Designing a minibinder against a DUF4468 protein

The target is a DUF4468 domain-containing protein from Vibrionaceae.

Target sequence: MKFYLIFFLVFLSGCGTTAMNYQAKSMSISEAYDVMDEMVMTQHSNWKPDYFVITDKYLGWDYGSKSSGTVNAVAYNNVVFGSSSSTTKKVGERVYFYKINGVQLYDWKRKFKQWYIVSLTDENGKVIKHVLYTRSLSNAQKTVDALNVILSDRLGIK

Starting minibinder: SIYALPDFDRAEYQRLRRRLRAELKAGLARKFGGLSARELEQNTERSIADRYFEIWLKRERRRQ

Co-folded model of the target and the binder:
């Protein structure tokens, strides 16, 4: 009886994102820049920007132009042979440090795979930007560490 | 940092940097307004390092 109740609750919780508790670890500011570059610029092509910048006032992403699909097709006896690829990216995005209140780590079950998301949040806890999508918990945690260092430096907190 | 990578190839990095630096700097200046000269240089160098790391990572995956 109790085993079935626990099992049932686990299935019901498996369909989205869940906030995770994590205590950020320290690192140098130089190390934090390196971590951010590595993590943002090596994530899956669905989310990787063309440019990522860290400035005195904001974090910035540029995803390039809206990509058009390319279809290379050859027709033979009314059968089409070909491949297609397309990617839609945002043109650009900036998040100013003064709008950021915190960094939140989420787990995310997507297509039966475990993902982790690192997000910037405002003073109300609302997500402003998903900074990293990764399947590596350690990489997600390292990204939280790096973001907290950068935010502390830019906001003069802590 | 890329300088601590196993099999970091300084000559390859410098060739990449020479090829890409002006293009990346111009791209950053065009896409992100209000960058100081210091910020532009710093982010240009980081963008070059990112491109080298991407190449290095693809090479490591092929070995494995």
């Amino acid at each position: 009886m109790k085993f079935y109740l626990i099992f049932f609750l686990v299935f019901l919780s498996g369909c989205g994102t869940t906030a995770m508790n994590y205590q950020a670890k320290s690192m140098s500011i130089s190390e934090a820049y390196d971590v951010m570059d590595e993590m943002v610029m090596t994530q899956h092509s669905n989310w990787k920007p063309d440019y990522f910048v860290i400035t005195d006032k904001y974090l910035g992403w540029d995803y390039g132009s809206k990509s058009s699909g390319t279809v290379n097709a050859v027709a033979y006896n009314n059968v089409v042979f070909g491949s297609s690829s397309s990617t839609t990216k945002k043109v650009g995005e900036r998040v100013y440090f003064y709008k950021i209140n915190g960094v939140q780590l989420y787990d995310w079950k997507r297509k039966f795979k475990q993902w982790y998301i690192v997000s910037l949040t405002d003073e109300n806890g609302k997500v402003i930007k998903h900074v990293l999508y990764t399947r590596s918990l350690s990489n997600a945690q390292k990204t939280v560490d790096a973001l907290n260092v950068i935010l502390s430096d830019r906001l003069g907190i802590k | 940092s890329i300088y601590a990578l196993p099999d970091f190839d300084r000559a390859e990095y410098q060739r990449l940097r020479r090829r890409l630096r002006a293009e990346l700097k111009a791209g950053l200046a065009r896409k992100f307004g209000g960058l100081s000269a210091r910020e532009l240089e710093q982010n240009t160098e980081r963008s070059i390092a990112d491109r080298y790391f991407e190449i290095w990572l693809k090479r490591e995956r092929r070995r494995q």

Every structure and binding outcome here is a computed prediction, and none has been measured in an assay.

1. The first variant changes binder leucine 24 to phenylalanine and arginine 51 to lysine. Leu24, in helix 1, rests against target Tyr51, while Arg51, in helix 2, hydrogen-bonds to the backbone of target Asp50. Predicted binding is far looser than for the parent, meaning the best design so far. No reliable bound pose emerges, and either substitution could be responsible.

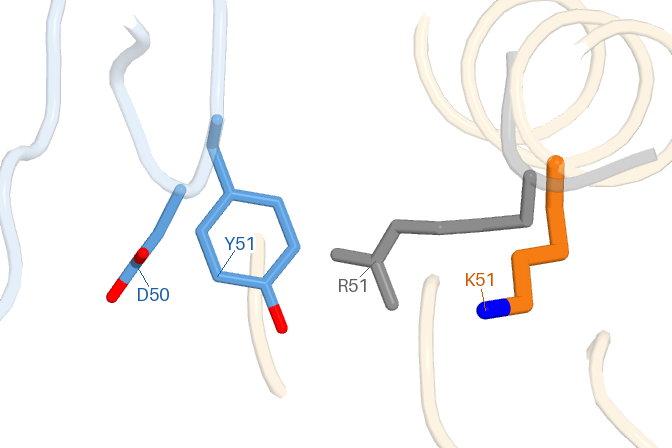
Arginine 51 to lysine near target Asp50 and Tyr51, with the old side chain gray, the new one orange and target residues blue. Throughout, dashed lines are the polar contacts of just the one model drawn; the discussion ignores those that don't recur across predictions.

2. Binder leucine 24 goes to isoleucine and glycine 33 to proline. Leu24 lies against target Tyr51, and Gly33, in the loop between the helices, grazes target Tyr58 and Arg94. The pair is predicted to benefit binding, and this variant becomes the parent. Both new residues only brush those same partners, and binder Phe32 loses contact with Tyr51. Proline may stiffen the loop, but the contacts do not explain the gain, and neither substitution can be credited alone.

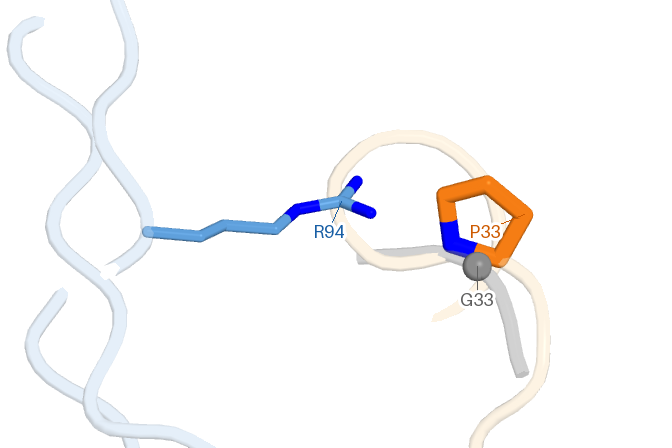
Glycine 33 to proline, beside target Arg94.

3. Next come binder phenylalanine 32 to methionine and glutamate 54 to glutamine. Phe32 reaches from the loop to target Val53, Tyr58, Gly60, Trp61 and Asp62, and Glu54, in helix 2, forms a salt bridge with target Lys48. Swapped into the parent, the changes severely impair predicted binding and leave no dependable pose. Flexible methionine may be a poor stand-in for a flat ring, though the lost charge could also matter.

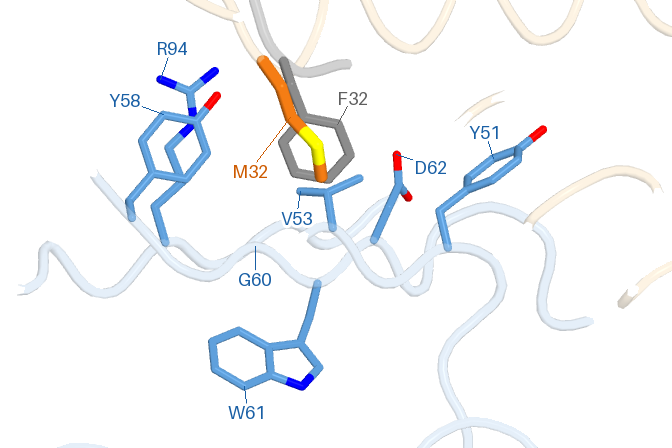
Phenylalanine 32 to methionine, among target residues including Val53, Tyr58 and Trp61.

4. This variant takes binder leucine 28 to isoleucine and phenylalanine 32 to leucine. Leu28 meets target Tyr51 from helix 1, and Phe32 covers the target strands around Val53 and Trp61. Relative to the parent, predicted binding deteriorates sharply, and the binder cannot be placed with confidence. Both positions stay hydrophobic, which suggests that shape matters at one or both.

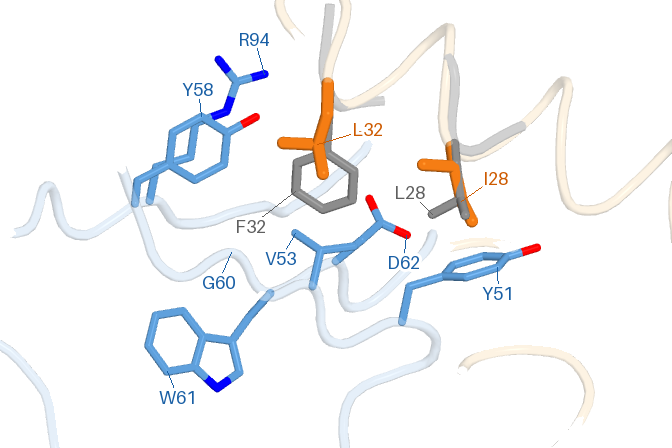
Phenylalanine 32 to leucine and leucine 28 to isoleucine, overlaid on the parent's pose near target Tyr51, Val53 and Trp61.

5. Binder leucine 28 to glutamate, on its own, alters a side chain that leans on target Tyr51. The variant is expected to bind far more loosely than the parent. It has no convincing pose, plausibly because a carboxylate is costly to bury against an aromatic ring.

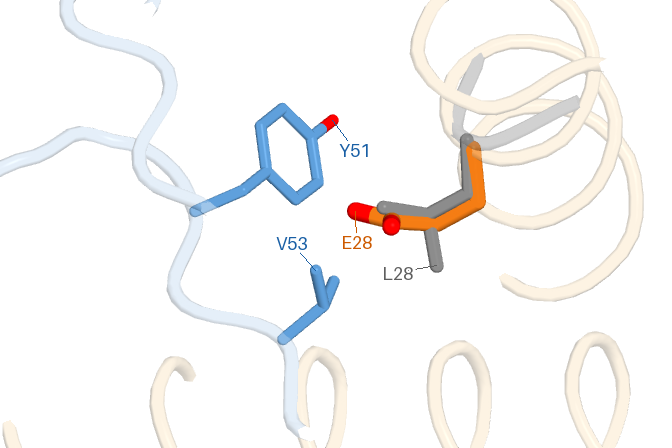
Leucine 28 to glutamate, overlaid on the parent's pose beside target Tyr51 and Val53.

6. In binder helix 2, arginine 46 goes to isoleucine and arginine 51 to lysine. Arg46 makes a salt bridge with target Asp37, and Arg51 bonds to the backbone of target Asp50. The pair is predicted to be highly detrimental to binding. No trustworthy pose remains. Both variants with Lys51 fare badly, which casts suspicion on it, but losing the salt bridge could be enough here.

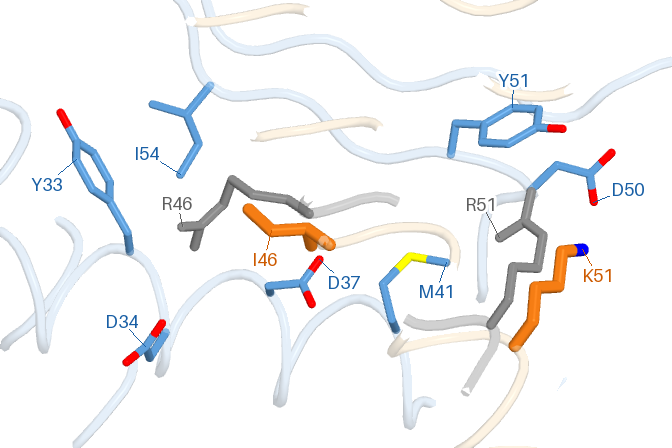
Arginine 46 to isoleucine and arginine 51 to lysine, with target residues including Asp37 and Asp50.

7. Binder lysine 31 changes to arginine and glutamate 60 to arginine. Lys31, in helix 1, touches target Tyr51, forms a salt bridge with Asp62 and makes a backbone hydrogen bond to Arg94. Glu60, in helix 2, has no steady target contact. Placed in the parent, the substitutions greatly weaken predicted binding. Arg31 keeps Tyr51 and Asp62 but drops the hydrogen bond, and binder Arg46 loses its bridge to target Asp37. These losses may contribute, but cannot be assigned to either substitution.

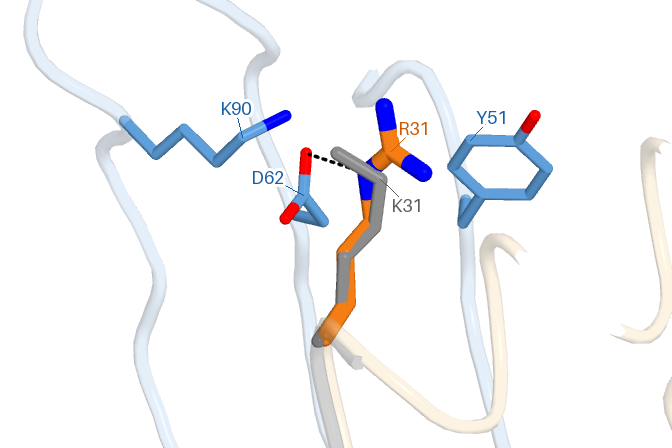
Lysine 31 to arginine, near target Tyr51, Asp62 and Lys90.

8. Binder lysine 31 to arginine now comes with glycine 27 to alanine, also in helix 1. Lys31 pairs with target Asp62, while Gly27 makes no lasting contact. Predicted binding improves over the parent, and both substitutions carry forward. Ala27 now meets target Tyr51, and Arg31 leaves that ring but keeps the salt bridge. Alanine plausibly adds packing and steadies the helix, although it is not tested alone. Arginine at 31 is evidently acceptable in this setting.

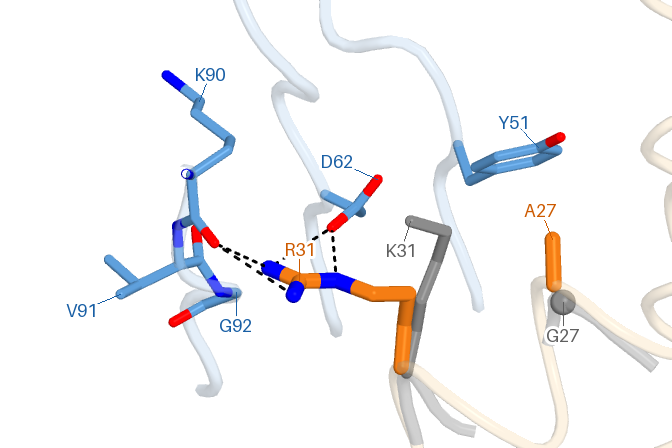
Lysine 31 to arginine and glycine 27 to alanine, with target residues including Tyr51, Asp62 and Lys90.

9. Binder arginine 31 to proline replaces the salt-bridge partner of target Asp62. Modelled binding is far looser than the parent's, with no settled pose. Proline lacks the backbone hydrogen that a helix uses for bonding, so distortion of helix 1 may matter more than the missing charge.

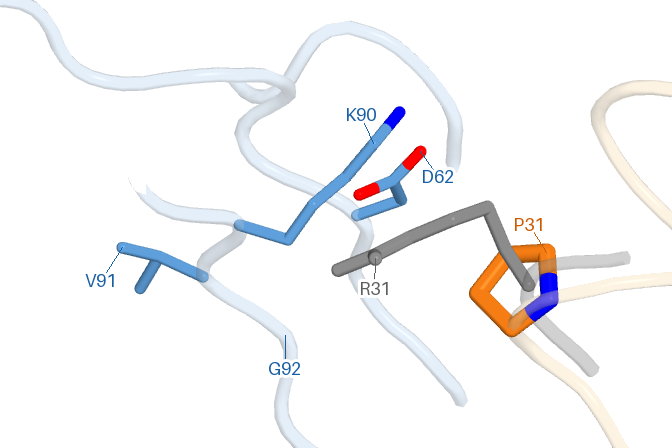
Arginine 31 to proline, near target Asp62, Lys90, Val91 and Gly92.

10. Binder asparagine 43 goes to tyrosine. From helix 2, Asn43 touches target Val53 and hydrogen-bonds to the backbone of Ile54. The substitution is expected to be very harmful to binding. It yields no reliable pose, perhaps because a large ring cannot fit where a small amide approaches the target's strand.

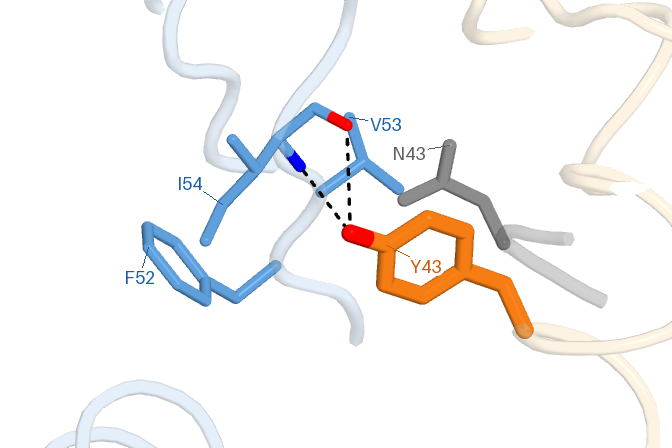
Asparagine 43 to tyrosine, beside target Phe52, Val53 and Ile54.

11. Binder aspartate 50 changes to alanine. This helix 2 aspartate lies against target Met41 and the similarly charged Asp37. Swapped into the parent, alanine strongly boosts predicted binding and is kept. Ala50 retains the Met41 contact, and binder Ser1 gains a backbone hydrogen bond to target Asp34. The likely reason is relief of charge repulsion, with a methyl group also better suited to methionine.

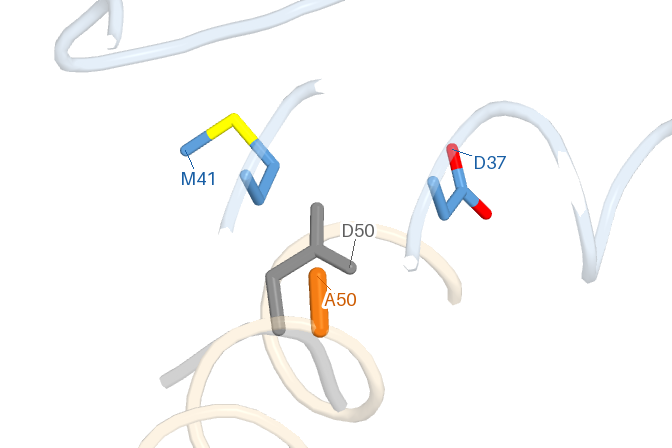
Aspartate 50 to alanine, facing target Asp37 and Met41.

12. This variant combines binder arginine 31 to glycine with glutamate 39 to histidine. Arg31 pairs with target Asp62 but also sits by the positive Lys90. Glu39, in helix 2, touches target Thr55 and bonds to the backbone of Asp56. Relative to the parent, predicted binding is about unchanged, so the parent stays. Gly31 hardly reaches Asp62, while His39 keeps the backbone bond. Binder Pro33 gains a backbone bond to target Arg94, and binder Leu35 leaves Thr55. The salt bridge may be dispensable, or gains and losses may cancel.

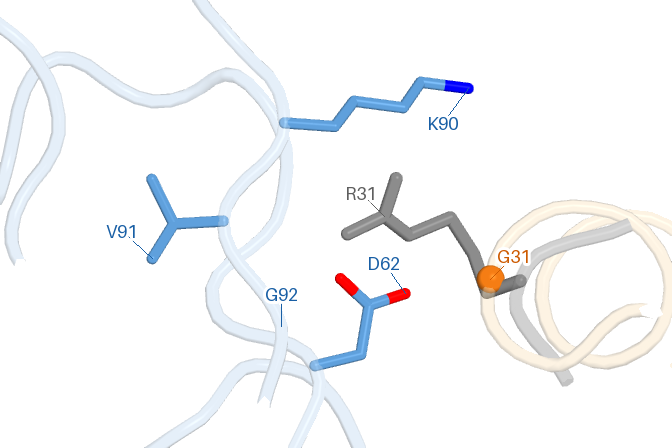
Arginine 31 to glycine, near target Asp62, Lys90, Val91 and Gly92.

13. Binder glutamate 12 goes to aspartate and glutamate 54 to arginine. Glu12, in helix 1, has no steady target contact, and Glu54 bridges to target Lys48. The variant is predicted to bind on par with the parent and is not adopted. Asp12 stays off the interface, while Arg54 lies along target Thr42 and Lys48. That packing may make up for the lost salt bridge.

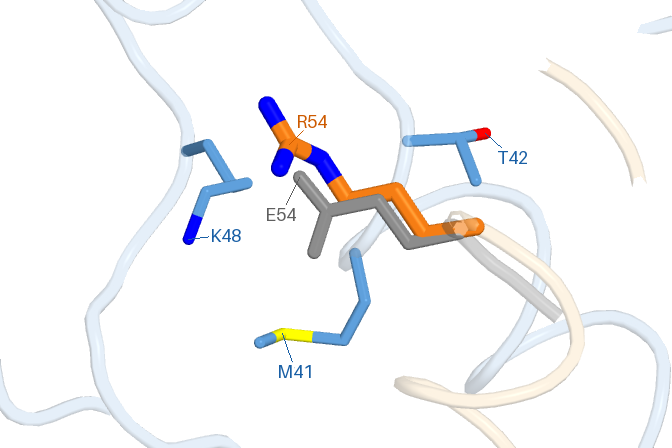
Glutamate 54 to arginine, with target Met41, Thr42 and Lys48.

14. Binder asparagine 43 to tryptophan changes the residue that contacts target Val53 and the Ile54 backbone. It is predicted to be strongly detrimental relative to the parent. Trp43 keeps a bond to that backbone and spreads over target Tyr33, Asp37, Phe52, Val53 and Ile54. However, binder Arg46 shifts toward target Tyr33 and Asp34, binder Arg38 loses its bridge to target Asp56, and Ser1 loses its hydrogen bond. As with tyrosine, bulk seems to be the trouble, here disturbing contacts elsewhere.

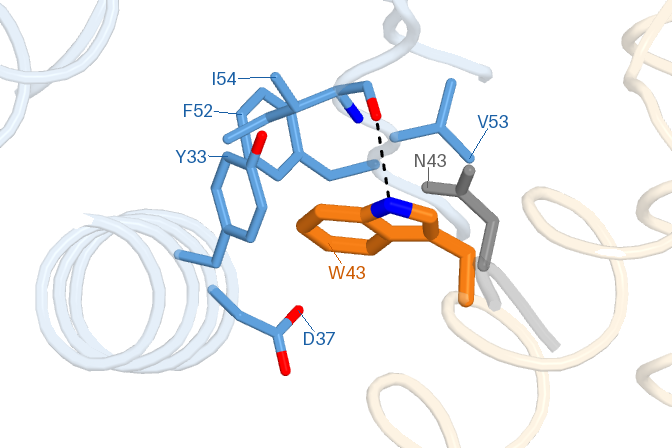
Asparagine 43 to tryptophan, among target Tyr33, Asp37, Phe52, Val53 and Ile54.

15. Binder glutamate 39 changes to lysine. Glu39 touches target Thr55 and bonds to the backbone of Asp56, despite sharing that residue's charge. Introduced into the parent, lysine impairs predicted binding. Lys39 gains a salt bridge to Asp56, but loses the backbone bond and approaches the positive target Arg154. Those costs probably outweigh the new pairing.

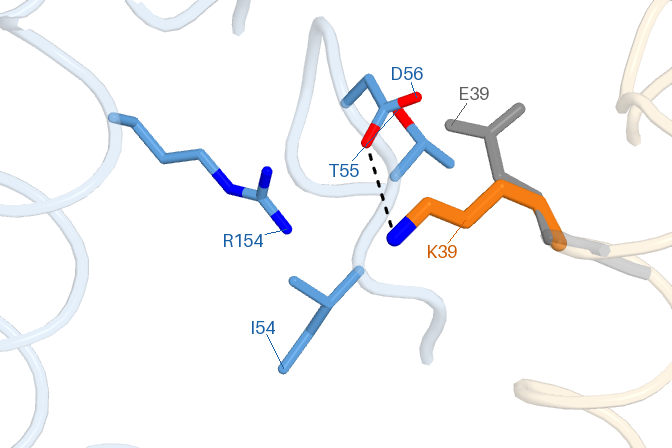
Glutamate 39 to lysine, near target Ile54, Thr55, Asp56 and Arg154.

16. Binder arginine 31 goes to isoleucine and phenylalanine 32 to isoleucine. Arg31 contacts target Asp62 and Lys90, and Phe32 covers the patch around target Val53 and Trp61. Against the parent, predicted binding deteriorates greatly, and no credible pose is found. Since a variant with glycine at 31 holds up, losing the ring is the likelier cause, though isoleucine at 31 may contribute.

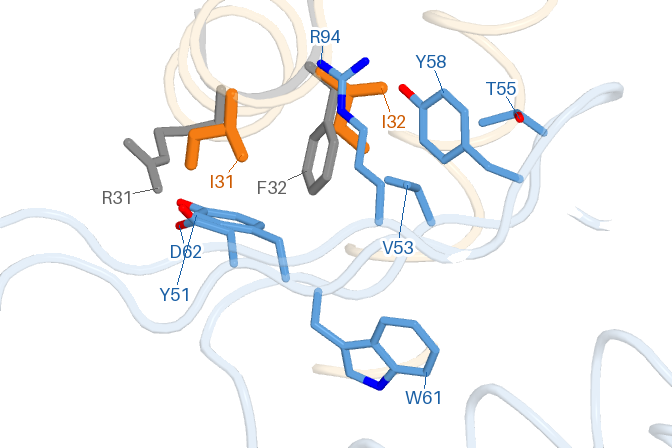
Arginine 31 to isoleucine and phenylalanine 32 to isoleucine, overlaid on the parent's pose near target Val53, Trp61 and Asp62.

The best design overall is variant 11, predicted to bind far better than the start and with a confidently modelled interface. It carries Ile24, Ala27, Arg31, Pro33 and Ala50.

Final sequence: SIYALPDFDRAEYQRLRRRLRAEIKAALARRFPGLSARELEQNTERSIAARYFEIWLKRERRRQ

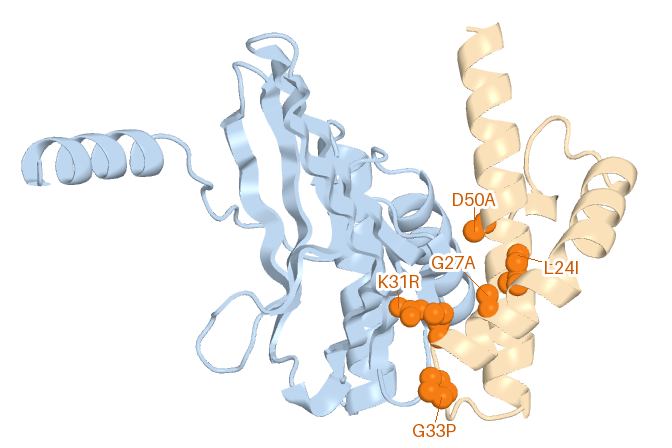
The final complex, with the target pale blue, the binder pale orange and side chains that differ from the start as orange spheres.

The predictions favor a binder that surrounds target Tyr51 with nonpolar side chains at 24, 27 and 28, and lays Phe32 across the strands bearing target Val53, Tyr58 and Trp61. Every variant lacking that phenylalanine fares much worse, although each has a second substitution.

Along binder helix 2, they favor a backbone hydrogen-bond partner at 39, a compact asparagine at 43 and a small, uncharged residue at 50 against target Met41. The best design also keeps Arg38 and Arg46 paired with target Asp56 and Asp37, and Phe53 and Leu57 against target Thr42, though none of these is tested alone. The salt bridges from binder positions 31 and 54 look more negotiable.

The binder residues to avoid are an acid at 28 or 50, proline at 31, lysine at 39 and a bulky aromatic at 43, with lysine at 51 also suspect.